Engineer: The target is [ribosomal protein uS5]-alanine N-acetyltransferase: MFGYRIREPECYFITERLIIRLACETDANRLVNYYCRNENFLKPWEPIRDSSYYQLSAWSKRLHIMAEMHRRKSAFHFLLLDKCETEVIGVINFSNVIRGAFQACYLGYSMCEIWQGKGLMYEALIPTIHFMQYQQQMHRIMANYMPHNHRSGNLLKRIGFKPEGYAKAYLQINGEWRDHILMSLITKSNQE

The starting design is a 64-residue minibinder: MKKLKLNKKMTVDEVYSAVIEYLDENKEDLSDDVIDSIIQTLEQYDPGIGKQLVEEFDKKGFLE

Computed backbone of the complex, before any changes:
């Protein structure tokens, strides 16, 4: 487990099969390629996007804002990359980071169709969740999934997320309002 | 102090362009809390629809 954390800066992780780092402004082509190649596969699981989402210039602008979010520590958008850092295999996003009495954030993720079923998302979520829990001091991480998304539900359970609710018509996914199972991961105290 | 100028016919890309320009022009005069709220509003609706994004900025009092 700890062998995957061998680098500084703090937001750069090397695992058995992956390099995991924050998205930056030079990643626009990588992200356009990821979303264009996986559009049909991801469509049933994601909100409808306008056409600008698949354009290079639009990603350059999004990445500019995302870099500001990273600098302000209000969100963290990780890329899962091959060892050559040429292809985006998946993404892990920690969003709506609210500090203080709430001290929590939301987790979302997706992966290339061709890389499904190989344990890569589990391999990536372990170091990135640890970073959010202990370096960003998140007390609670929330992740919500549609009930028929069994792969995601099983993955979240394996990581240690516990169900805490059911939200009817929670998000509009692919044009339809979809129920979600509400899951959370509570950070254990490091005190012994 | 300039207001953020958006309209409901803008695409998400056009809203991003306008917000980036606004922040570049006014960052020295805006509090961190205001900047954070503007950026968080973009995050809430990415990859949303431009009309919805503009409506959220309006609700938060950023538009003229």
């Amino acid at each position: 487990m700890f062998g995957y954390r061998i680098r500084e800066p703090e937001c750069y992780f090397i695992t058995e099969r992956l390099i995991i780092r924050l998205a930056c402004e030079t990643d626009a082509n990588r992200l356009v390629n990821y979303y264009c190649r996986n559009e049909n596969f991801l469509k049933p699981w994601e909100p409808i996007r306008d056409s600008s989402y698949y354009q290079l210039s639009a990603w350059s602008k999004r990445l500019h804002i995302m870099a500001e979010m990273h600098r302000r520590k209000s969100a963290f958008h990780f890329l899962l990359l091959d060892k050559c850092e040429t292809e985006v295999i998946g993404v892990i996003n920690f969003s709506n980071v609210i500090r203080g009495a709430f001290q929590a954030c939301y987790l979302g993720y997706s992966m290339c169709e061709i890389w499904q079923g190989k344990g890569l998302m589990y391999e990536a979520l372990i170091p990135t969740i640890h970073f959010m829990q202990y370096q960003q001091q998140m007390h609670r991480i929330m992740a919500n999934y549609m009930p028929h998304n069994h792969r995601s539900g099983n993955l979240l359970k394996r990581i240690g997320f516990k169900p805490e609710g059911y939200a009817k018509a929670y998000l509009q996914i692919n044009g339809e309002w979809r129920d979600h199972i509400l899951m959370s991961l509570i950070t254990k105290s490091n005190q012994e | 102090m300039k207001k953020l100028k958006l309209n409901k016919k803008m695409t998400v890309d056009e809203v991003y362009s306008a917000v980036i320009e606004y922040l570049d022009e006014n960052k020295e005069d805006l509090s961190d809390d205001v900047i954070d709220s503007i950026i968080q509003t973009l995050e809430q609706y990415d990859p949303g629809i431009g009309k919805q994004l503009v409506e959220e900025f309006d609700k938060k009092g950023f538009l003229e």

How does it sit?

Analyst: Two helices and a loop rest against a largely helical site. Binder Y16, I20, I39 and L42 pack around the target's K61 to M69 stretch, notably I65. Binder aspartates form salt bridges: D13 with target K61, D46 with R62, and D32 and D36 with R72. All structures and binding changes here are computed predictions, not measurements.

Engineer: What does D32S/D36G in helix 2 do?

Analyst: It is predicted to diminish binding sharply. Both aspartates paired with target R72, and the variant has no reliable placement. Losing those charges may matter, as may glycine's tendency to loosen helices, but the changes can't be separated here.

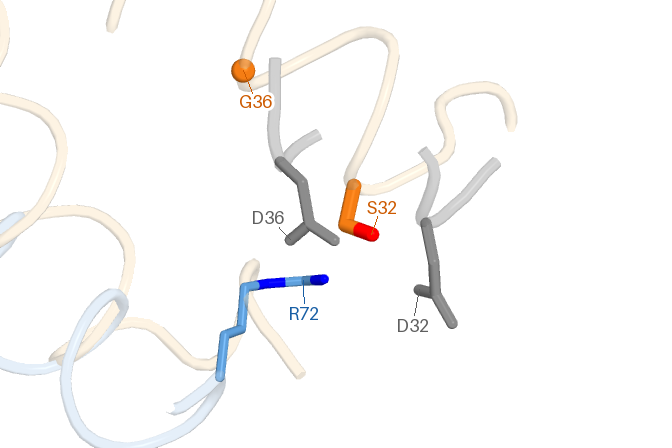
D32S/D36G near target R72, overlaid on the earlier pose, with old side chains gray, new ones orange and target residues blue. Dashes in these pictures mark polar contacts in a single prediction; a bond that most other predictions lack is treated as absent in the text.

Engineer: And D13I, in helix 1?

Analyst: That is a poorer predicted binder. D13 lay against target A58 and K61, pairing with the lysine's charge. Isoleucine cannot make that bridge, which may be why its pose is uncertain.

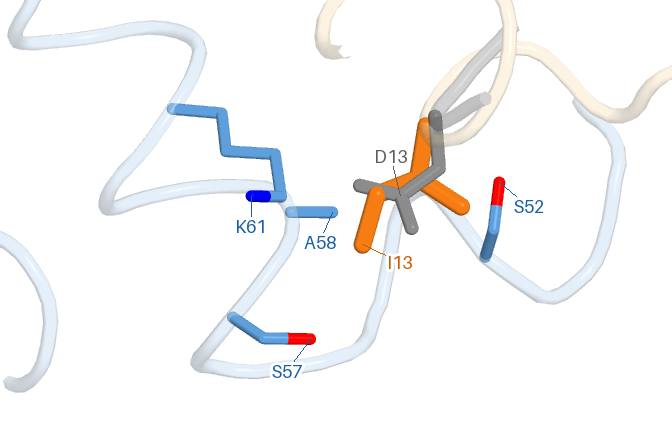
D13I with target S52, S57, A58 and K61.

Engineer: What about D32R?

Analyst: It underperforms badly in silico, with no dependable pose. The change puts a positive charge where aspartate attracted target R72, so repulsion is a likely cause.

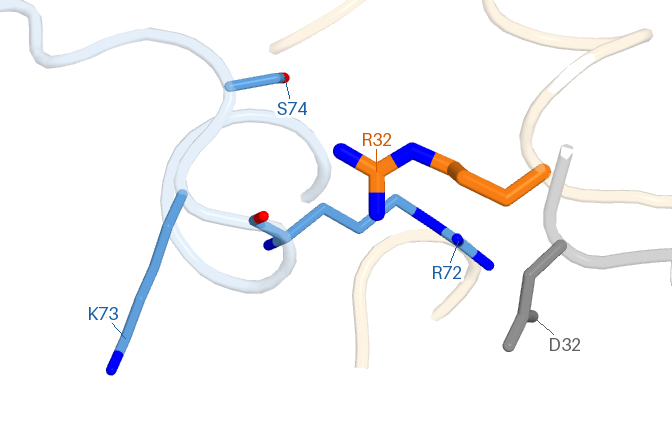
D32R overlaid on the earlier pose, with target R72, K73 and S74.

Engineer: How does the loop change P47S fare?

Analyst: It is a predicted gain and becomes the parent sequence, the baseline for later changes. Proline rested on target R49 and Y53, whereas serine only grazes the target's P47 and I48. Contacts don't explain the gain, though a freer backbone might.

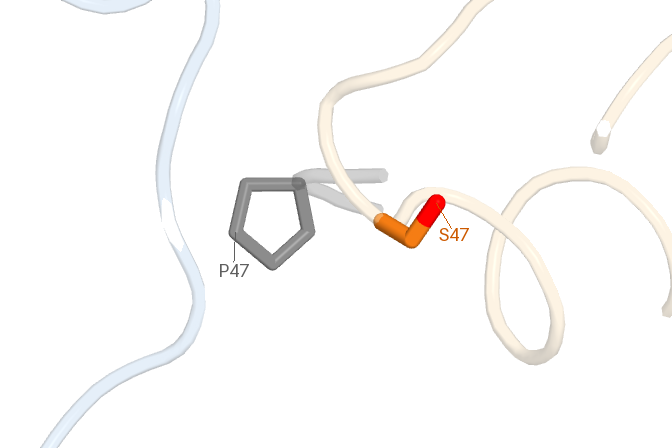
P47S, with the old binder overlaid on the new pose and no target residue near enough to draw.

Engineer: And I39Q, in helix 2?

Analyst: It is predicted to boost binding, so it is kept. Isoleucine packed against target E68 and M69, while glutamine lies against I65 and M69. Neighboring binder Q40 gains hydrogen bonds to the target backbone at S74 and V97. A flexible, neutral side chain may let this helix settle better.

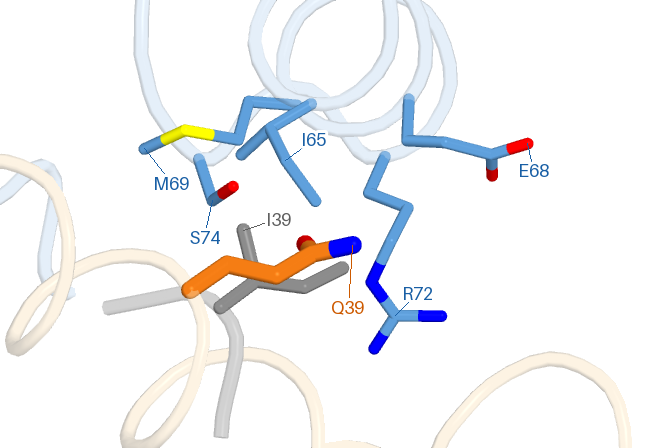
I39Q with target I65, E68, M69, R72 and S74.

Engineer: What happens with I35W, one turn away?

Analyst: Predicted binding is about level, so the parent sequence stays. Isoleucine touched target R72, and tryptophan reaches E68 too. The pose shifts, adding packing from binder V19 and L23 but breaking D36's bridge to R72. These effects may cancel.

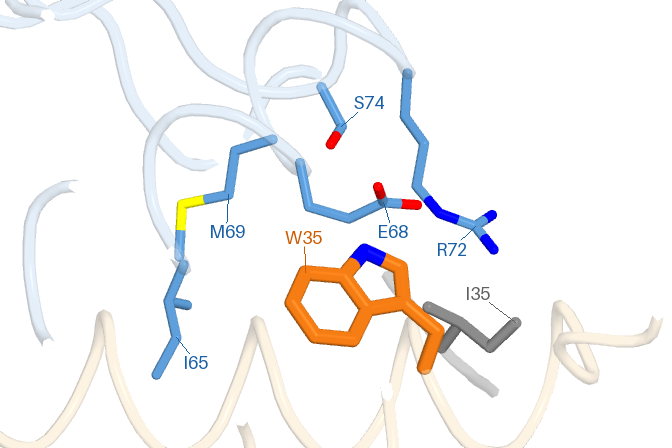
I35W with target I65, E68, M69, R72 and S74.

Engineer: And I35L?

Analyst: That variant is expected to be a weaker binder. Leucine still meets target R72, but binder Q39 leaves target I65 for hydrogen bonds with R72 and S74, and Q40 loses its bond to the S74 backbone. The different branching may unsettle its neighbors.

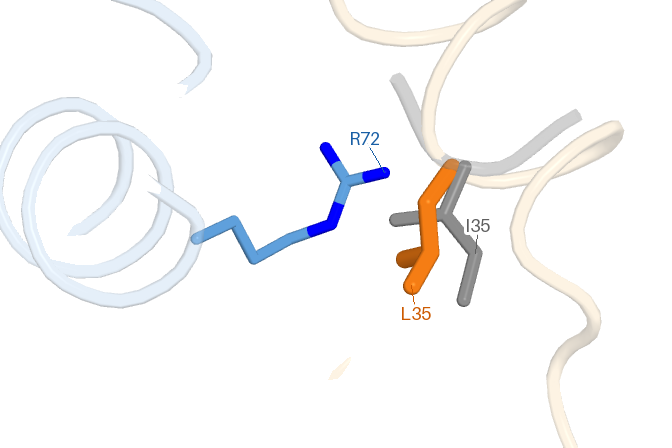
I35L with target R72.

Engineer: What does I49N do in the loop?

Analyst: It outperforms in silico and joins the parent sequence. Neither residue touches the target steadily, but adjacent binder G48 gains a backbone hydrogen bond with target I48. The benefit may come indirectly, through loop shape.

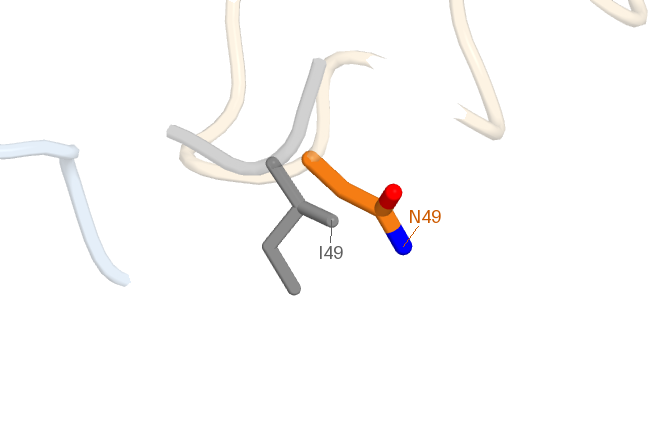
I49N, with no target residue near enough to draw.

Engineer: How about I35S?

Analyst: Predicted binding hardly moves, and it isn't kept. Serine gives up the packing on target R72, while binder D36 and Q39 pick up contacts with target S74 and E68. Isoleucine's contact appears dispensable.

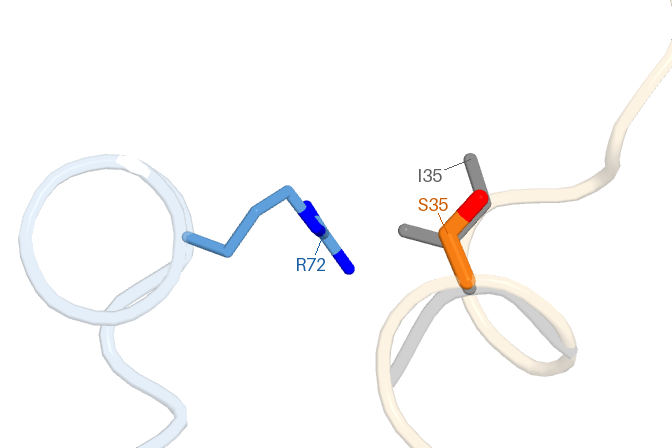
I35S with target R72.

Engineer: What about D13H/L42F, across both helices?

Analyst: The pair is a predicted loss. Histidine trades the bridge to target K61 for a hydrogen bond with Q55 and packing on S57 and A58. Phenylalanine keeps leucine's contact with target I65 and adds R62, while binder Y16 stops packing on both. The larger ring may displace Y16, but either change could be responsible.

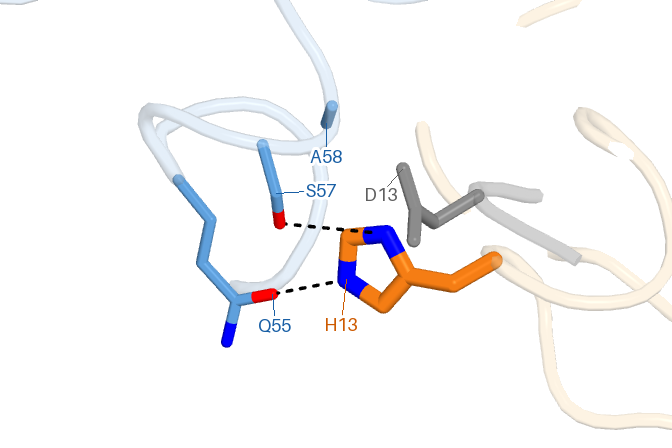
D13H with target Q55, S57 and A58, the old binder overlaid on the new pose.

Engineer: And I20W/Q39V?

Analyst: It is a far poorer predicted binder, and its position on the target is unresolved. I20 nestled among target K61, H64 and I65, where tryptophan may be too large. Valine also removes glutamine's reach toward I65 and M69, so the cause is ambiguous.

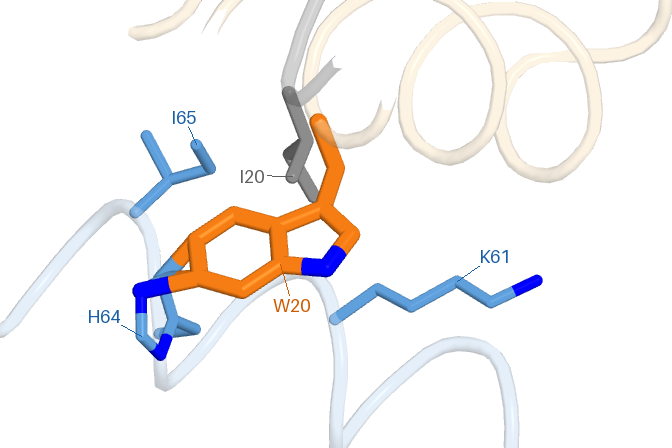
I20W with target K61, H64 and I65.

Engineer: What does Q39F give?

Analyst: It underperforms in silico. The ring adds target E68 and R72 to glutamine's contacts, but binder Q40 loses its bonds to the target backbone at S74 and V97. The extra bulk may hinder the helix's fit.

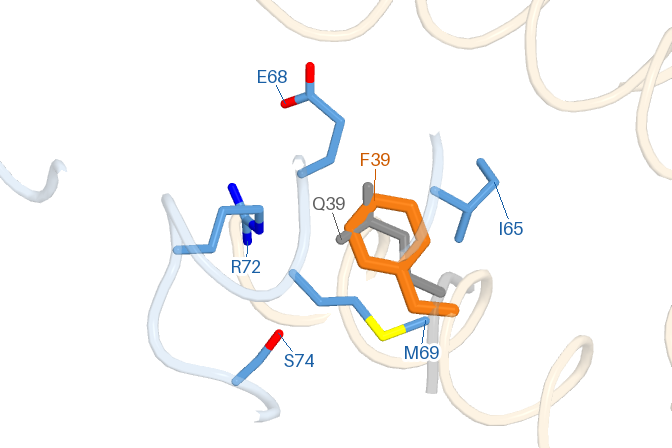
Q39F with target I65, E68, M69, R72 and S74.

Engineer: What about I35W now that the parent sequence carries N49?

Analyst: Here it is a large predicted loss. Tryptophan extends beyond target R72 to E68 and M69 and hydrogen-bonds to S74, while binder G48 loses its bond to target I48. I35S lost that bond without penalty, so contacts don't explain this drop. Tolerance of tryptophan seems to depend on the surrounding sequence.

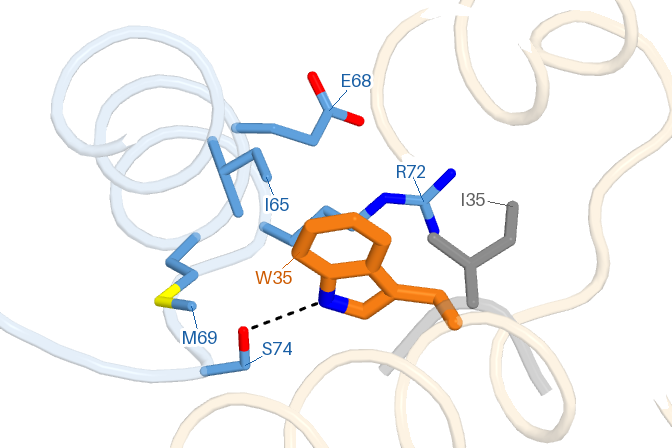
I35W in the N49 background, with target I65, E68, M69, R72 and S74.

Engineer: How does D13Y/Q39R compare?

Analyst: It comes out roughly even in silico and isn't adopted. Tyrosine packs on target A58 and K61 without aspartate's bridge. Arginine retains the I65 and M69 contacts and pairs with target E68, but approaches positive R71 and R72. Gains and costs may offset each other.

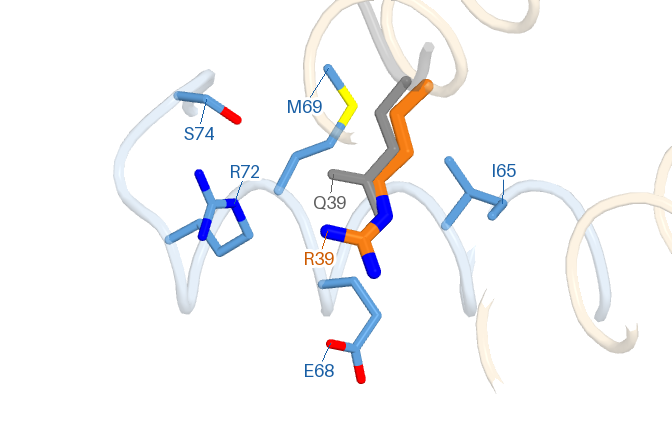
Q39R with target I65, E68, M69, R72 and S74.

Engineer: And D32S alone?

Analyst: Predicted binding is essentially unchanged, so D32 stays. Serine keeps the backbone hydrogen bond to target R72 and replaces the salt bridge with another hydrogen bond. This points to D36G, or the combination, behind the earlier D32S/D36G loss, although the background has changed.

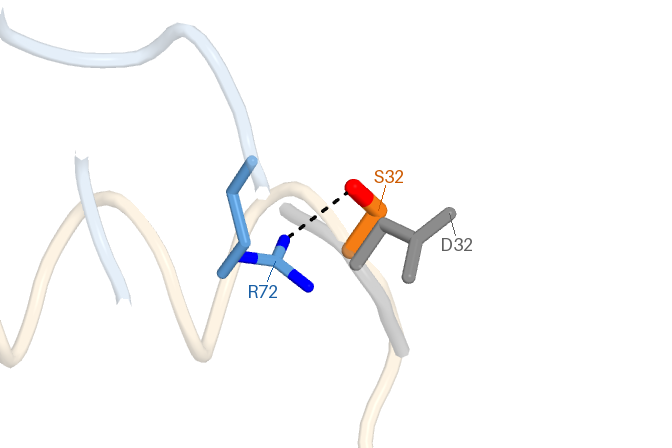
D32S with target R72.

Engineer: What does E43Q in helix 2 do?

Analyst: It is predicted to diminish binding. In the parent sequence, glutamate touches and hydrogen-bonds to target H77. Glutamine lies against M66 and M69 instead, and binder Q40 and D46 lose hydrogen bonds to the target. That rearrangement may be the cost.

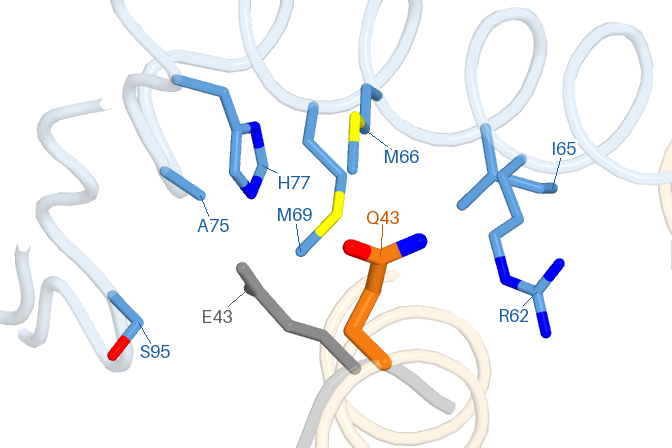
E43Q with target R62, I65, M66, M69, A75, H77 and S95.

Engineer: And K9E/E43T?

Analyst: It is expected to be a stronger binder, and both changes are kept. Loop position 9 has no steady contact either way. Threonine leaves target H77 for M69, while binder Q44 gains a hydrogen bond to target N96 and S47 a backbone one to D50. A shorter side chain may seat better, or E9 may suit this positively charged site from afar, but neither is isolated.

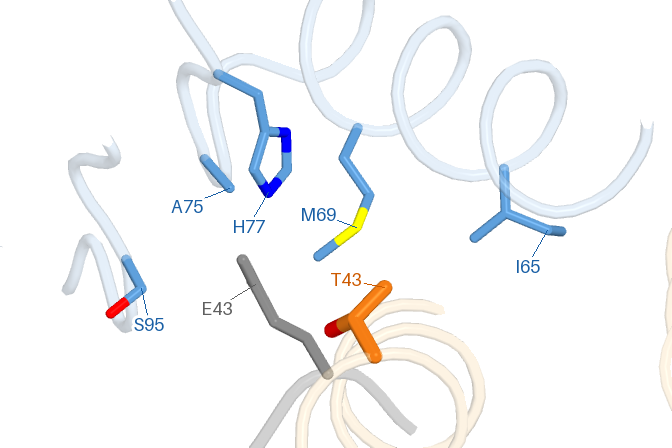
E43T with target I65, M69, A75, H77 and S95.

Engineer: What about Q39E?

Analyst: That is a much poorer predicted binder. Glutamate preserves the packing on target I65 and M69 and bridges to R72, but binder D32 loses its bridge and backbone bond to that arginine. The new charge may compete for R72 and sit poorly near target E68.

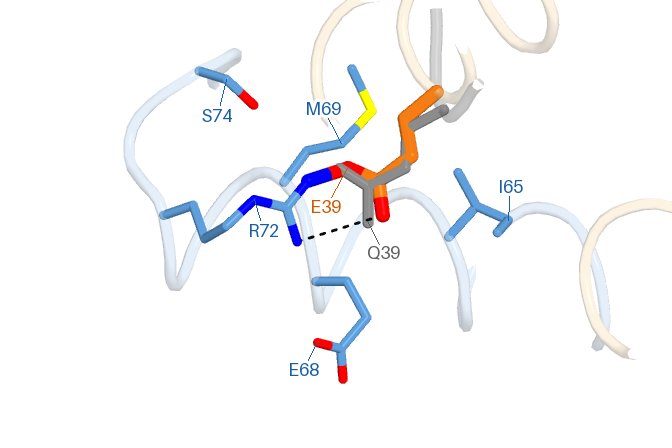
Q39E with target I65, E68, M69, R72 and S74.

Engineer: Which design is best overall?

Analyst: The one carrying K9E/I39Q/E43T/P47S/I49N, a far better predicted binder than the start, with a confidently modelled interface: MKKLKLNKEMTVDEVYSAVIEYLDENKEDLSDDVIDSIQQTLTQYDSGNGKQLVEEFDKKGFLE

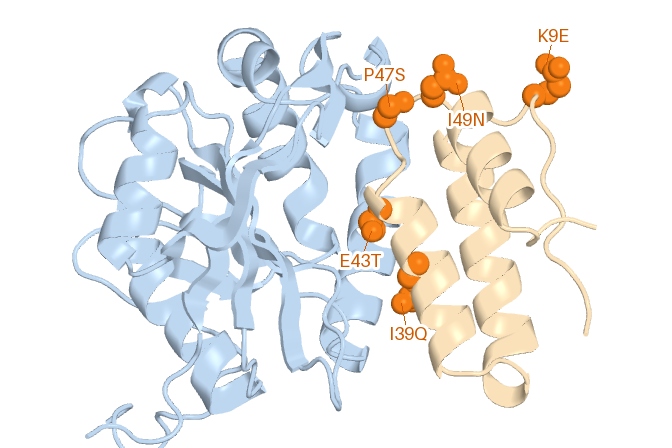
The final complex, with the target pale blue, the binder pale orange and changed side chains as orange spheres.

Engineer: So what does this target want?

Analyst: The predictions favor hydrophobic packing around target I65, from binder Y16, I20 and L42, ringed by aspartates: D13 for target K61, D46 for R62, and D32 and D36 for R72. Serine can serve at binder position 32. Near target M69, they favor neutral glutamine at 39 and threonine at 43, the latter seen only alongside E9. In the loop, they prefer serine at 47 and asparagine at 49, with the binder's backbone bonding to target D50 and S52.

They disfavor arginine at 32, isoleucine at 13, glutamate or phenylalanine at 39, glutamine at 43, and leucine or tryptophan at 35. Glycine at 36 and large rings at 20 or 42 are suspect, though they appear only in pairs. Here, an added contact often comes at the expense of a neighbor's.